# Swapping side chains on a nanobody against a phage connector protein

Our target is the phage gp6-like head-tail connector protein from Weissella.

Target sequence: MEYKELSEPTDALALLKMLKKRLHIFHDEEDEMLKDILDASVEVVTQFTGVTNLENATYRNLILTRAMYVFNDQAEFFFENYRTEINDLALMDGGEHVAEQKTANA

Starting nanobody, numbered sequentially along the chain: QVQLQESGGGLVQAGGSLRLSCAASGQTSSLKTMGWFRQAPGKEREFVALIRLKVESTYYADSVQGRFTISRDNAETTVYLQMNSLKPEDTAVYYCAAGPRTFVIPEGEFDYWGQGTQVTVSS

Computed backbone of the complex, before any changes:
């Protein structure tokens, strides 16, 4: 009753499992670090998009993608590489929280 | 560094309702999940409900699903448990718990606990 009936609806444990699959991690030794990265990624993506609903598939995918960038020490590239997806999600949610866009300075 | 204070317990007849509150104080900005547990005399403490503070997510034990609702005040770090259709089996001390992670399983990741509030449901 205590543990297995309290498994997350697909939002928390599913995200950790999905992140581990994307990173090709098949052990549990880094789970605490990955959970920390996911928590931080929730905050960053929420700040950029204004979305808080984990049932939104685009929102979940952005969280996972940001976590992968952080894990690979490439966090500074996340926003620029996913600017369109971030801005589209922010606009679809009806908020004025359009992620700050960096215009190409070419 | 976080203190949790429960309130709202009491005596109620079966079929009645109660609303519990849990106010967090101290360094509450680090909290990402809050929840409720209960312990009846002679039984092990059991999970009741949790709410994630940074995302829209709640989760309930099967025994209370559909009767209890966890909610929160976004302006304050205060969580509520609305308990409807109460049964004598719901008689217990109810504890508020809180922890620093959104991605939690109940027993492993709650760092802070309140003192408990008694709920007694008479038949």
């Amino acid at each position: 009753m205590e543990y297995k009936e309290l498994s997350e609806p697909t939002d928390a444990l599913a995200l950790l499992k999905m992140l581990k699959k994307r990173l090709h991690i098949f052990h549990d030794e880094e789970d605490e670090m990955l959970k920390d990265i996911l928590d931080a990624s929730v905050e960053v993506v929420t700040q950029f998009t204004g979305v808080t609903n984990l049932e939104n598939a685009t929102y979940r995918n952005l969280i996972l993608t940001r976590a992968m960038y952080v894990f690979n020490d490439q966090a500074e590239f996340f926003f620029e590489n996913y600017r369109t997806e971030i801005n589209d999600l922010a606009l679809m949610d009806g908020g004025e929280h359009v992620a700050e866009q960096k215009t190409a300075n070419a | 560094q976080v203190q949790l204070q429960e309130s709202g317990g009491g005596l109620v007849q079966a079929g009645g309702s109660l609303r519990l509150s849990c106010a967090a104080s101290g360094q509450t900005s680090s909290l990402k999940t809050m929840g409720w547990f209960r312990q009846a005399p002679g039984k092990e403490r059991e999970f009741v409900a949790l709410i994630r503070l940074k995302v829209e997510s709640t989760y309930y034990a099967d025994s209370v699903q559909g009767r209890f609702t966890i909610s929160r005040d976004n302006a304050e770090t205060t969580v509520y448990l609305q308990m409807n259709s109460l049964k004598p089996e719901d008689t217990a001390v109810y504890y508020c718990a809180a922890g620093p992670r959104t991605f939690v399983i109940p027993e492993g990741e709650f760092d802070y606990w309140g003192q408990g509030t008694q709920v007694t449901v008479s038949s």

Every structure and binding outcome here is a computer prediction, with nothing measured.

## E56G/F103V

We begin with E56G in the nanobody's CDR2 and F103V in its CDR3, and the variant scores below the starting design. At the start, E56 hydrogen-bonds to target T52, while F103 rests against target A12, L15, L38, D39 and V42, a largely hydrophobic helical patch.

Glycine may loosen its loop, and valine may be too small for the patch. The model cannot place this variant reliably, so both are guesses. The starting sequence remains our working design.

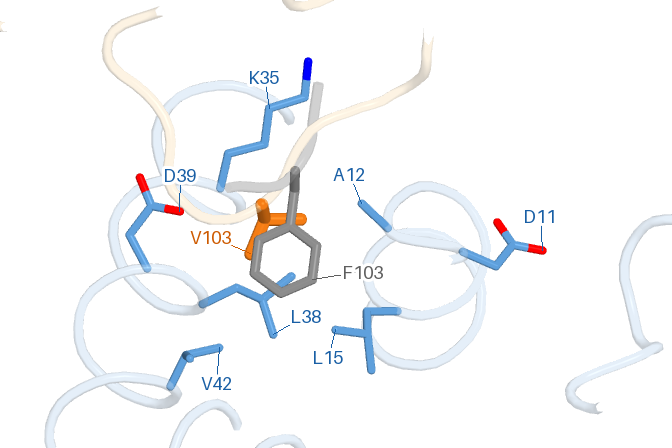
F103V beside target A12, L15, L38, D39 and V42, with the old side chain gray, the new one orange and target residues blue. In every panel, a dashed line is a polar contact in that particular model; the text counts only contacts that most of the models share.

## K32R/V104L

Pair K32R in CDR1 with V104L in CDR3, and the variant scores about level with the working design. Arginine makes the same salt bridge to target E43 that lysine does. V104 has no lasting contact, and leucine only grazes target A12. Little changes at the interface, and we keep neither swap.

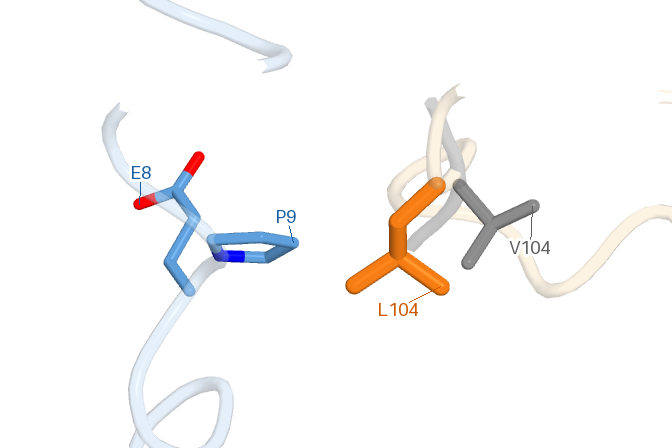
V104L, shown with target E8 and P9.

## S57L/E107K

With S57L in CDR2 and E107K in CDR3, the nanobody is less likely to bind, by the model. S57 hydrogen-bonds to target D11, which a leucine side chain cannot do. E107 lies against target Y3 and near target E2, so reversing its charge might have eased a repulsion. No dependable pose emerges to tell us which swap is responsible.

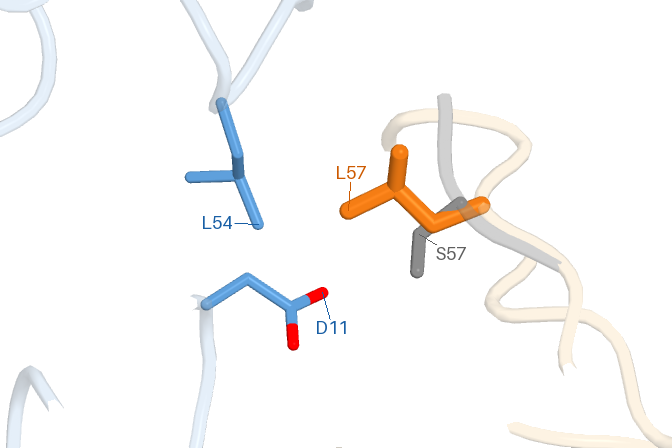
S57L near target D11 and L54, with the variant laid onto the earlier design's pose.

## F103I

Now take F103I alone in CDR3. It scores above the working design. Isoleucine keeps the ring's contacts with target A12, L38 and D39, gives up target L15 and V42, and picks up target K35. Its backbone also hydrogen-bonds to target D39.

Notice what else gathers around that aspartate: binder K32 gains a salt bridge to it, and binder R101 now lies against it. A compact, branched side chain may let the loop settle better on the helix. We carry F103I forward.

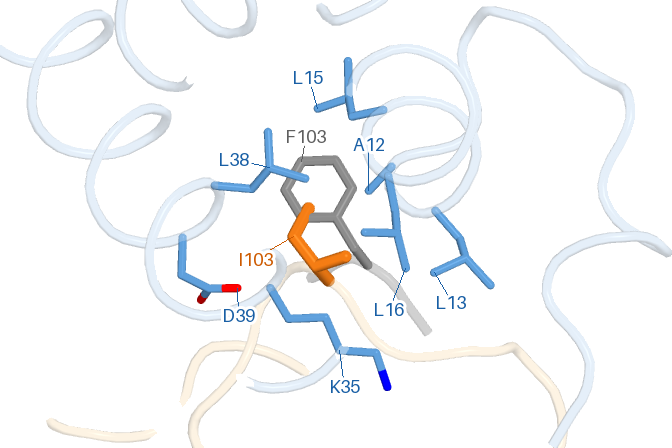
F103I among target A12, L15, K35, L38 and D39.

## E109D

Shortening a CDR3 acid with E109D leaves the nanobody about as likely to bind, by the model. Either acid forms a salt bridge with target K35, and either sits near the like charge of target E32. The same attraction comes with the same repulsion, and the working design is unchanged.

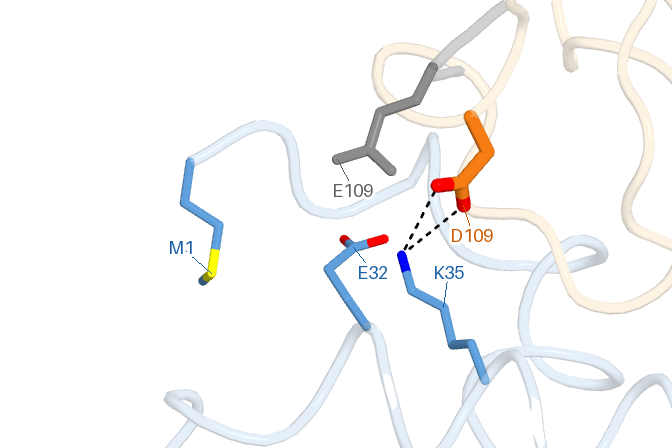
E109D beside target E32 and K35.

## R101S

The CDR3 swap R101S scores far below the working design. Arginine here bridges to two target acids, E32 and D36, and leans on target D39, though it also lies near the positive target K35. Serine has neither the charge nor the reach for that job. The variant's placement is uncertain, but losing those salt bridges is the natural explanation.

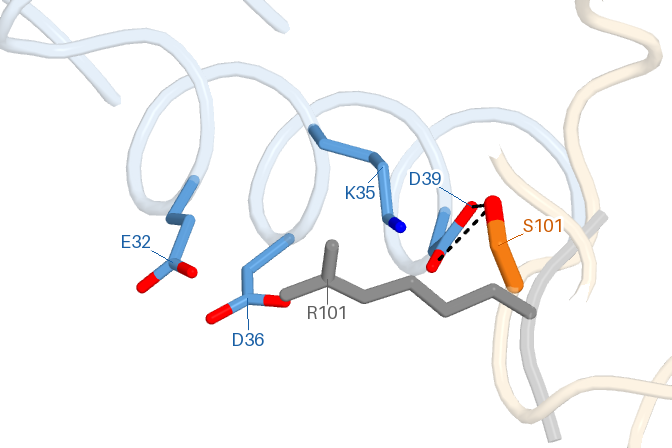
R101S facing target E32, K35, D36 and D39.

## P106N/E109D

Next we combine P106N with E109D, both in CDR3, and the model finds this variant more likely to bind. Proline only brushes target L13, whereas asparagine lies against Y3 and E5 in the target's N-terminal loop. D109 keeps the salt bridge to target K35.

The nanobody's framework joins in too: F37 and F47 meet target L6, and E44 pairs with target K4. Since E109D alone makes little difference, P106N probably drives the gain, although the two could cooperate. Both enter the working design.

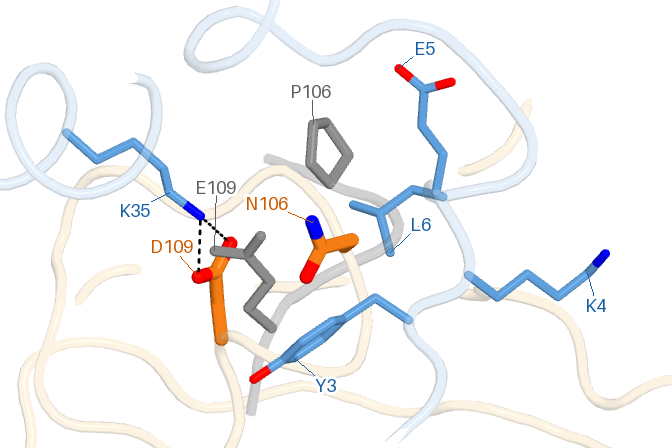
P106N/E109D with target Y3, K4, E5, L6 and K35, the old binder laid onto the new pose.

## R52Y/Y59F

In CDR2, R52Y/Y59F scores below the working design. Tyrosine at 52 touches target A12 and L54 but cannot replace arginine's salt bridge to target D11. Phenylalanine at 59 stays against target P9 but lacks the hydroxyl to hydrogen-bond with its backbone.

Target D39 also loses its salt bridge to binder K32 and its packing with I103, while gaining a bridge to R101. Each swap removes a polar contact, so either could contribute.

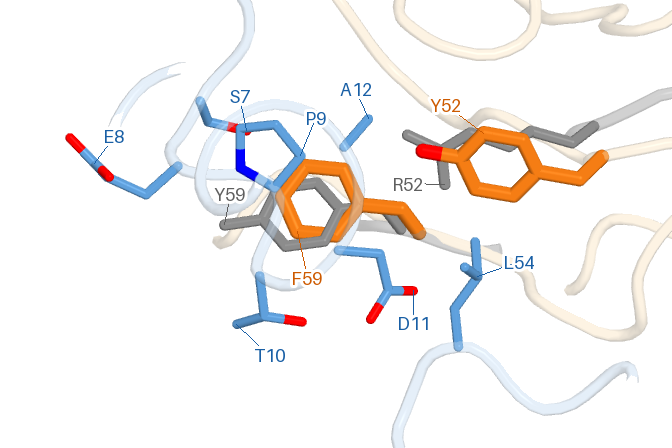
R52Y/Y59F beside target E8, P9, D11, A12 and L54.

## I103Y

Back in CDR3, I103Y makes the nanobody far less likely to bind, by the model. Isoleucine nestles among target A12, K35, L38 and D39; with tyrosine, no convincing arrangement is found. Recall that phenylalanine also scores below isoleucine. I infer that a ring is an awkward shape here, and that the hydroxyl adds bulk and polarity the patch cannot easily accept.

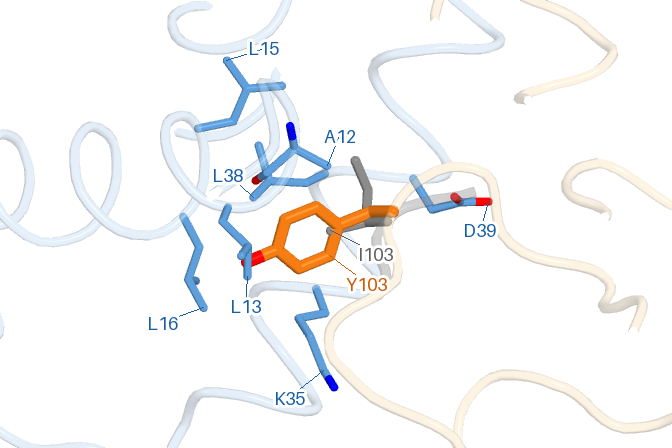
I103Y among target A12, L15, K35, L38 and D39.

## I105F/D109E

The CDR3 pair I105F/D109E scores below the working design. I105 makes a backbone-to-backbone hydrogen bond with target L6 and touches target A12, L13 and K35. Phenylalanine lies against target L16 and K35, and that bond is gone. CDR2 loses contacts with target P9, T52 and L54 as well.

E109 keeps its salt bridge to target K35, so my suspicion falls on the larger ring displacing the loop, though this variant does not isolate it.

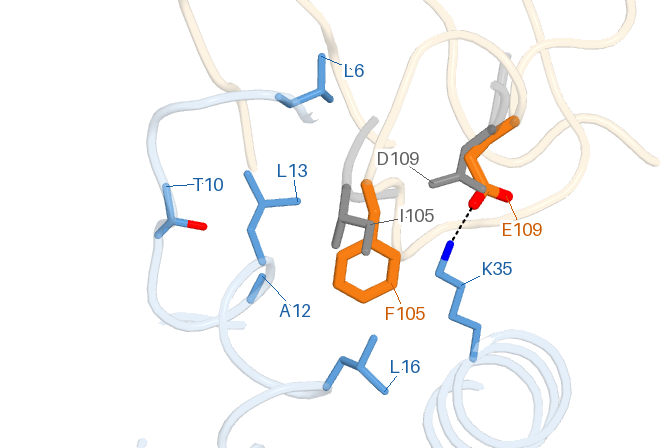
I105F/D109E with target L6, A12, L13, L16 and K35.

## L50W/R52Y

Put two aromatics into CDR2, L50W/R52Y, and the variant scores far below the working design. L50 only skims target L6, and tryptophan finds no steady partner. Y52 touches target A12, giving up arginine's contacts with target D11 and L54.

In the framework, F37 loses target L6 and E44 loses target K4. The drop is larger than with R52Y/Y59F, which suggests that tryptophan's bulk disturbs this side of the interface.

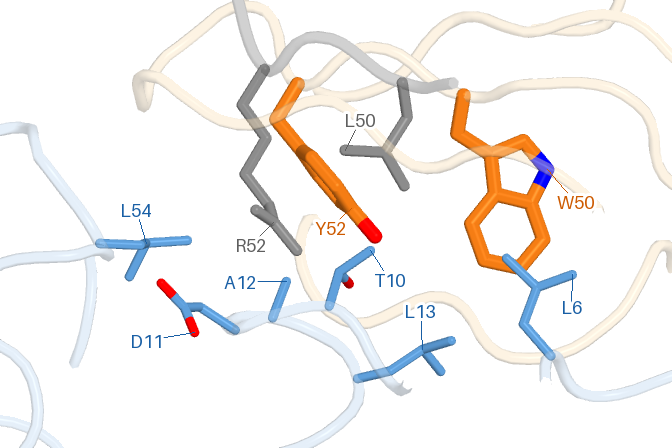
L50W/R52Y near target L6, D11, A12 and L54.

## G108E/D109K

By the model, G108E/D109K in CDR3 is far less likely to bind. G108 makes only glancing contact with target Y3, while D109 pairs with target K35. Lysine would turn that attraction into repulsion, even if nearby target E32 welcomes it, and replacing glycine may strain the loop. Without a trustworthy pose, we cannot separate these effects.

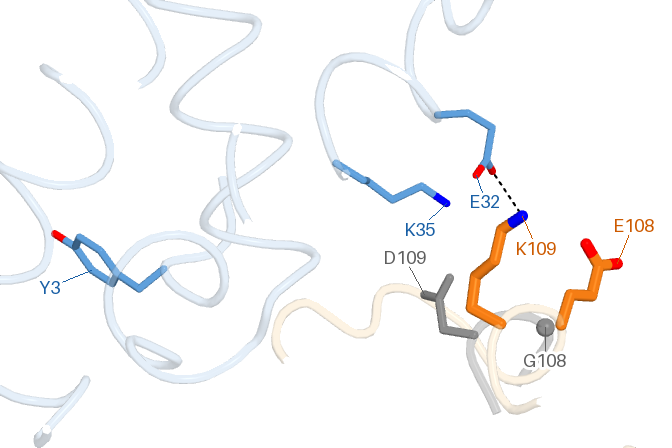
G108E/D109K with target Y3, E32 and K35.

## V55L/I105T

Now V55L in CDR2 comes with I105T in CDR3, and the variant scores above the working design. Leucine keeps valine's contacts with target T52 and L54 and reaches target V42 too. Threonine, branched like isoleucine, preserves the backbone bond to target L6 and the contact with target L13, and adds a hydrogen bond to target K35.

Binder R101 gains a hydrogen bond to the backbone of target E32, while binder E56 loses its backbone bond and packing with target T52. Either swap could supply the benefit, and we carry both forward.

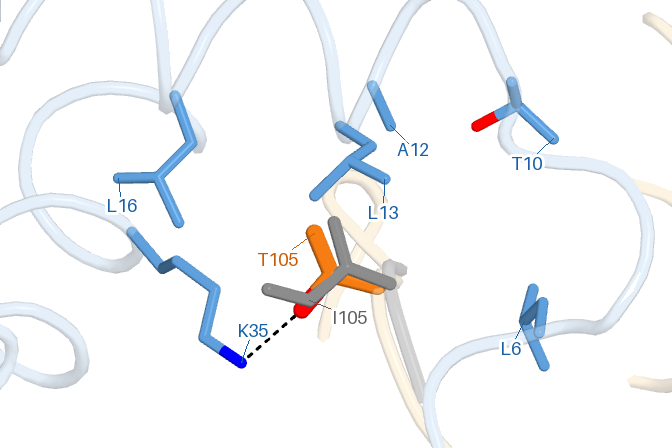
I105T among target L6, A12, L13 and K35.

## R52K/D109T

With R52K in CDR2 and D109T in CDR3, binding becomes far less likely, by the model. In the current working design, R52 rests on target L54, without a steady salt bridge to target D11. Lysine hardly reaches either. Threonine at 109 escapes the repulsion from target E32 but forfeits the salt bridge to target K35. Both positions lose their hold, and the cost may be shared.

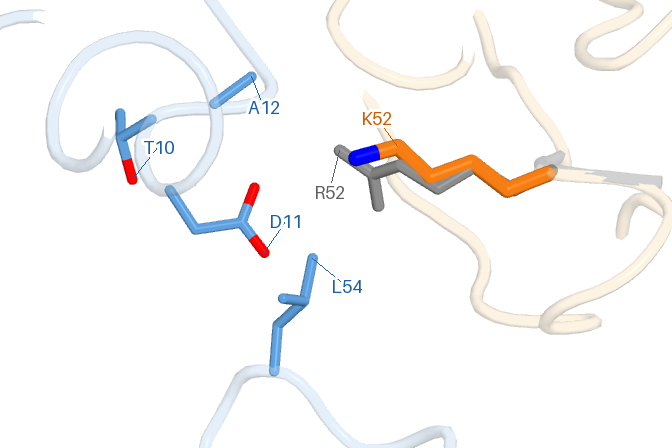
R52K beside target D11, A12 and L54.

## G108P

On its own, the CDR3 swap G108P scores below the working design. Glycine's faint touch on target Y3 disappears, and binder T105 gains packing against target K35. These contacts do little to explain the result. Perhaps the loop needs a backbone shape that glycine allows and proline forbids.

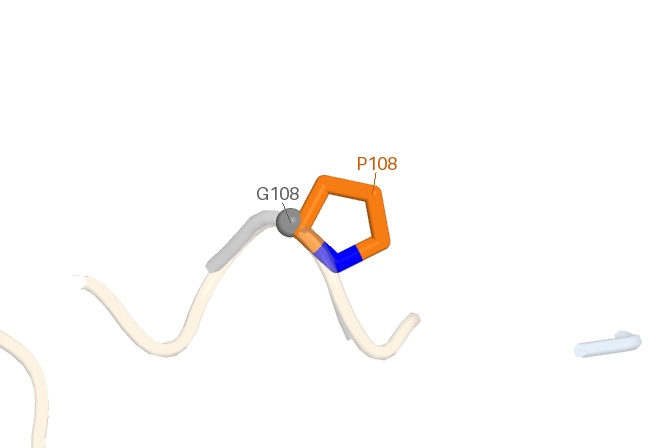
G108P, with the old binder laid onto the new pose and no target residue close enough to draw.

## T105R

Staying in CDR3, T105R scores far below the working design. Yet arginine forms salt bridges with target E5, D28 and D31 and keeps the backbone bond to target L6.

Against that, it approaches the positive target K20 and drops threonine's hydrogen bond to target K35. Binder K32 loses its bridge to target D39, R52 its contact with target L54, and R101 its bond to the backbone of target E32. As with phenylalanine here, a large side chain seems to unsettle the wider interface.

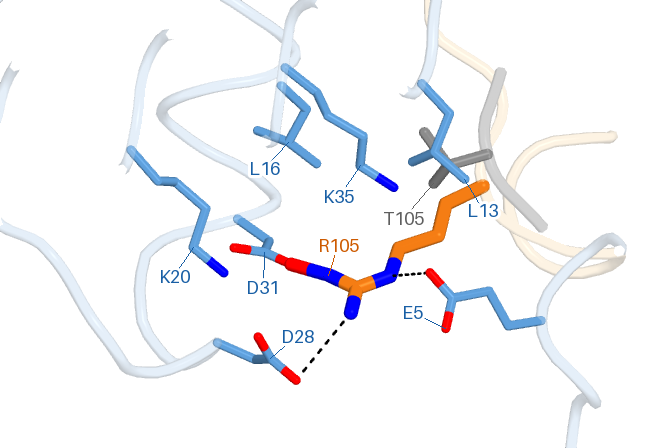
T105R among target E5, L13, K20, D28, D31 and K35.

## K32R/D109E

Two charge-preserving swaps, K32R in CDR1 and D109E in CDR3, leave the nanobody less likely to bind, by the model. K32 bridges target D39 and E43, whereas arginine holds only E43. E109 still pairs with target K35, but binder R101 loses its bond to the backbone of target E32.

Why does K32R look harmless in the earlier pair? Possibly because lysine there has no bridge to target D39 to lose.

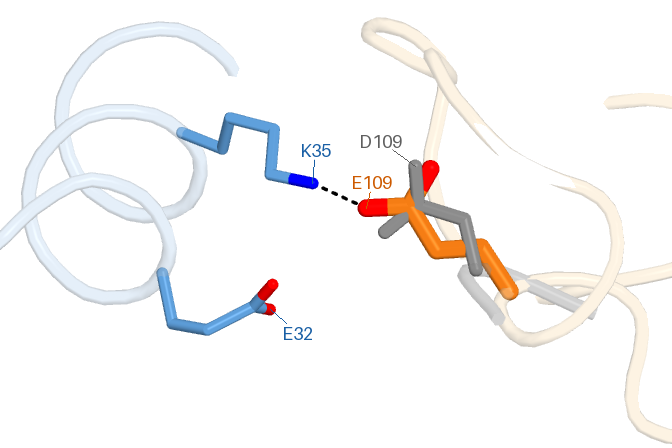
D109E beside target E32 and K35.

## R101K/I103K

Placing two lysines in CDR3, R101K/I103K, gives a variant that scores far below the working design. Lysine at 101 keeps the charge but lacks arginine's broad hydrogen-bonding group for target E32 and D36. At 103, it brings a charge to where isoleucine meets the nonpolar target A12 and L38. Both are plausible costs, but the model settles on no clear pose.

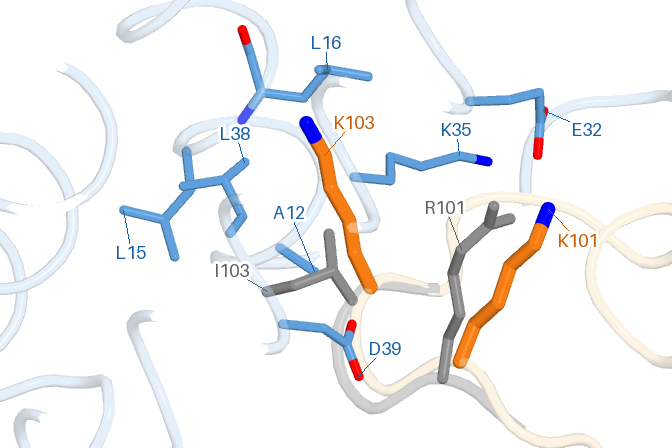
R101K/I103K near target A12, E32, L38 and D39, with the variant laid onto the earlier design's pose.

## Y59L

In CDR2, Y59L scores about even with the working design. Tyrosine lies along target E8, P9 and T10 and hydrogen-bonds to the backbone of the first two. Leucine trades all that for contact with target D11. The contacts do not explain why this costs so little, and Y59 stays.

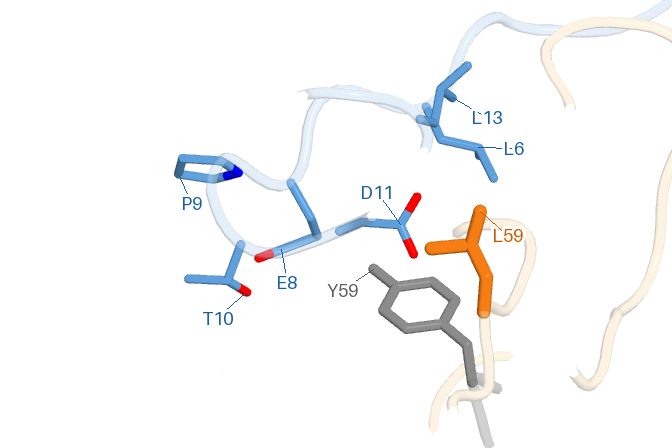
Y59L beside target E8, P9, T10 and D11.

## V55L/F103I/I105T/P106N/E109D

The best design carries these five swaps and scores far above the start, with moderate confidence in its predicted interface.

Its sequence: QVQLQESGGGLVQAGGSLRLSCAASGQTSSLKTMGWFRQAPGKEREFVALIRLKLESTYYADSVQGRFTISRDNAETTVYLQMNSLKPEDTAVYYCAAGPRTIVTNEGDFDYWGQGTQVTVSS

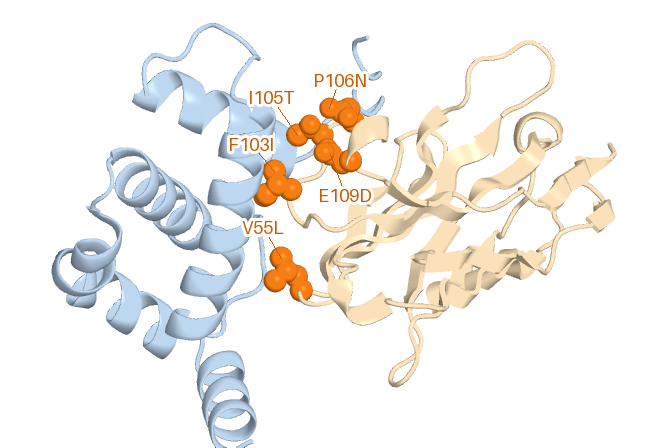
The whole final complex, target pale blue and binder pale orange, with side chains that differ from the start as orange spheres.

So what does this target want? Along its acidic helix, the predictions favor arginine at binder position 101 for target E32 and D36, and lysine at 32 for target D39 and E43. They favor isoleucine at 103 against target A12 and L38, and an acid at 109 facing target K35.

Along the target's N-terminal loop, they favor a compact residue at 105 that keeps the backbone bond to target L6, with asparagine at 106 and framework contacts alongside. In CDR2, the preferred design has leucine at 55 and arginine at 52, both against target L54, while 59 tolerates leucine.

The predictions argue against rings at 103, bulk at 105, and replacing R52, R101 or G108, though some of that evidence comes from paired swaps. They also warn against adding salt bridges at the expense of contacts already in place.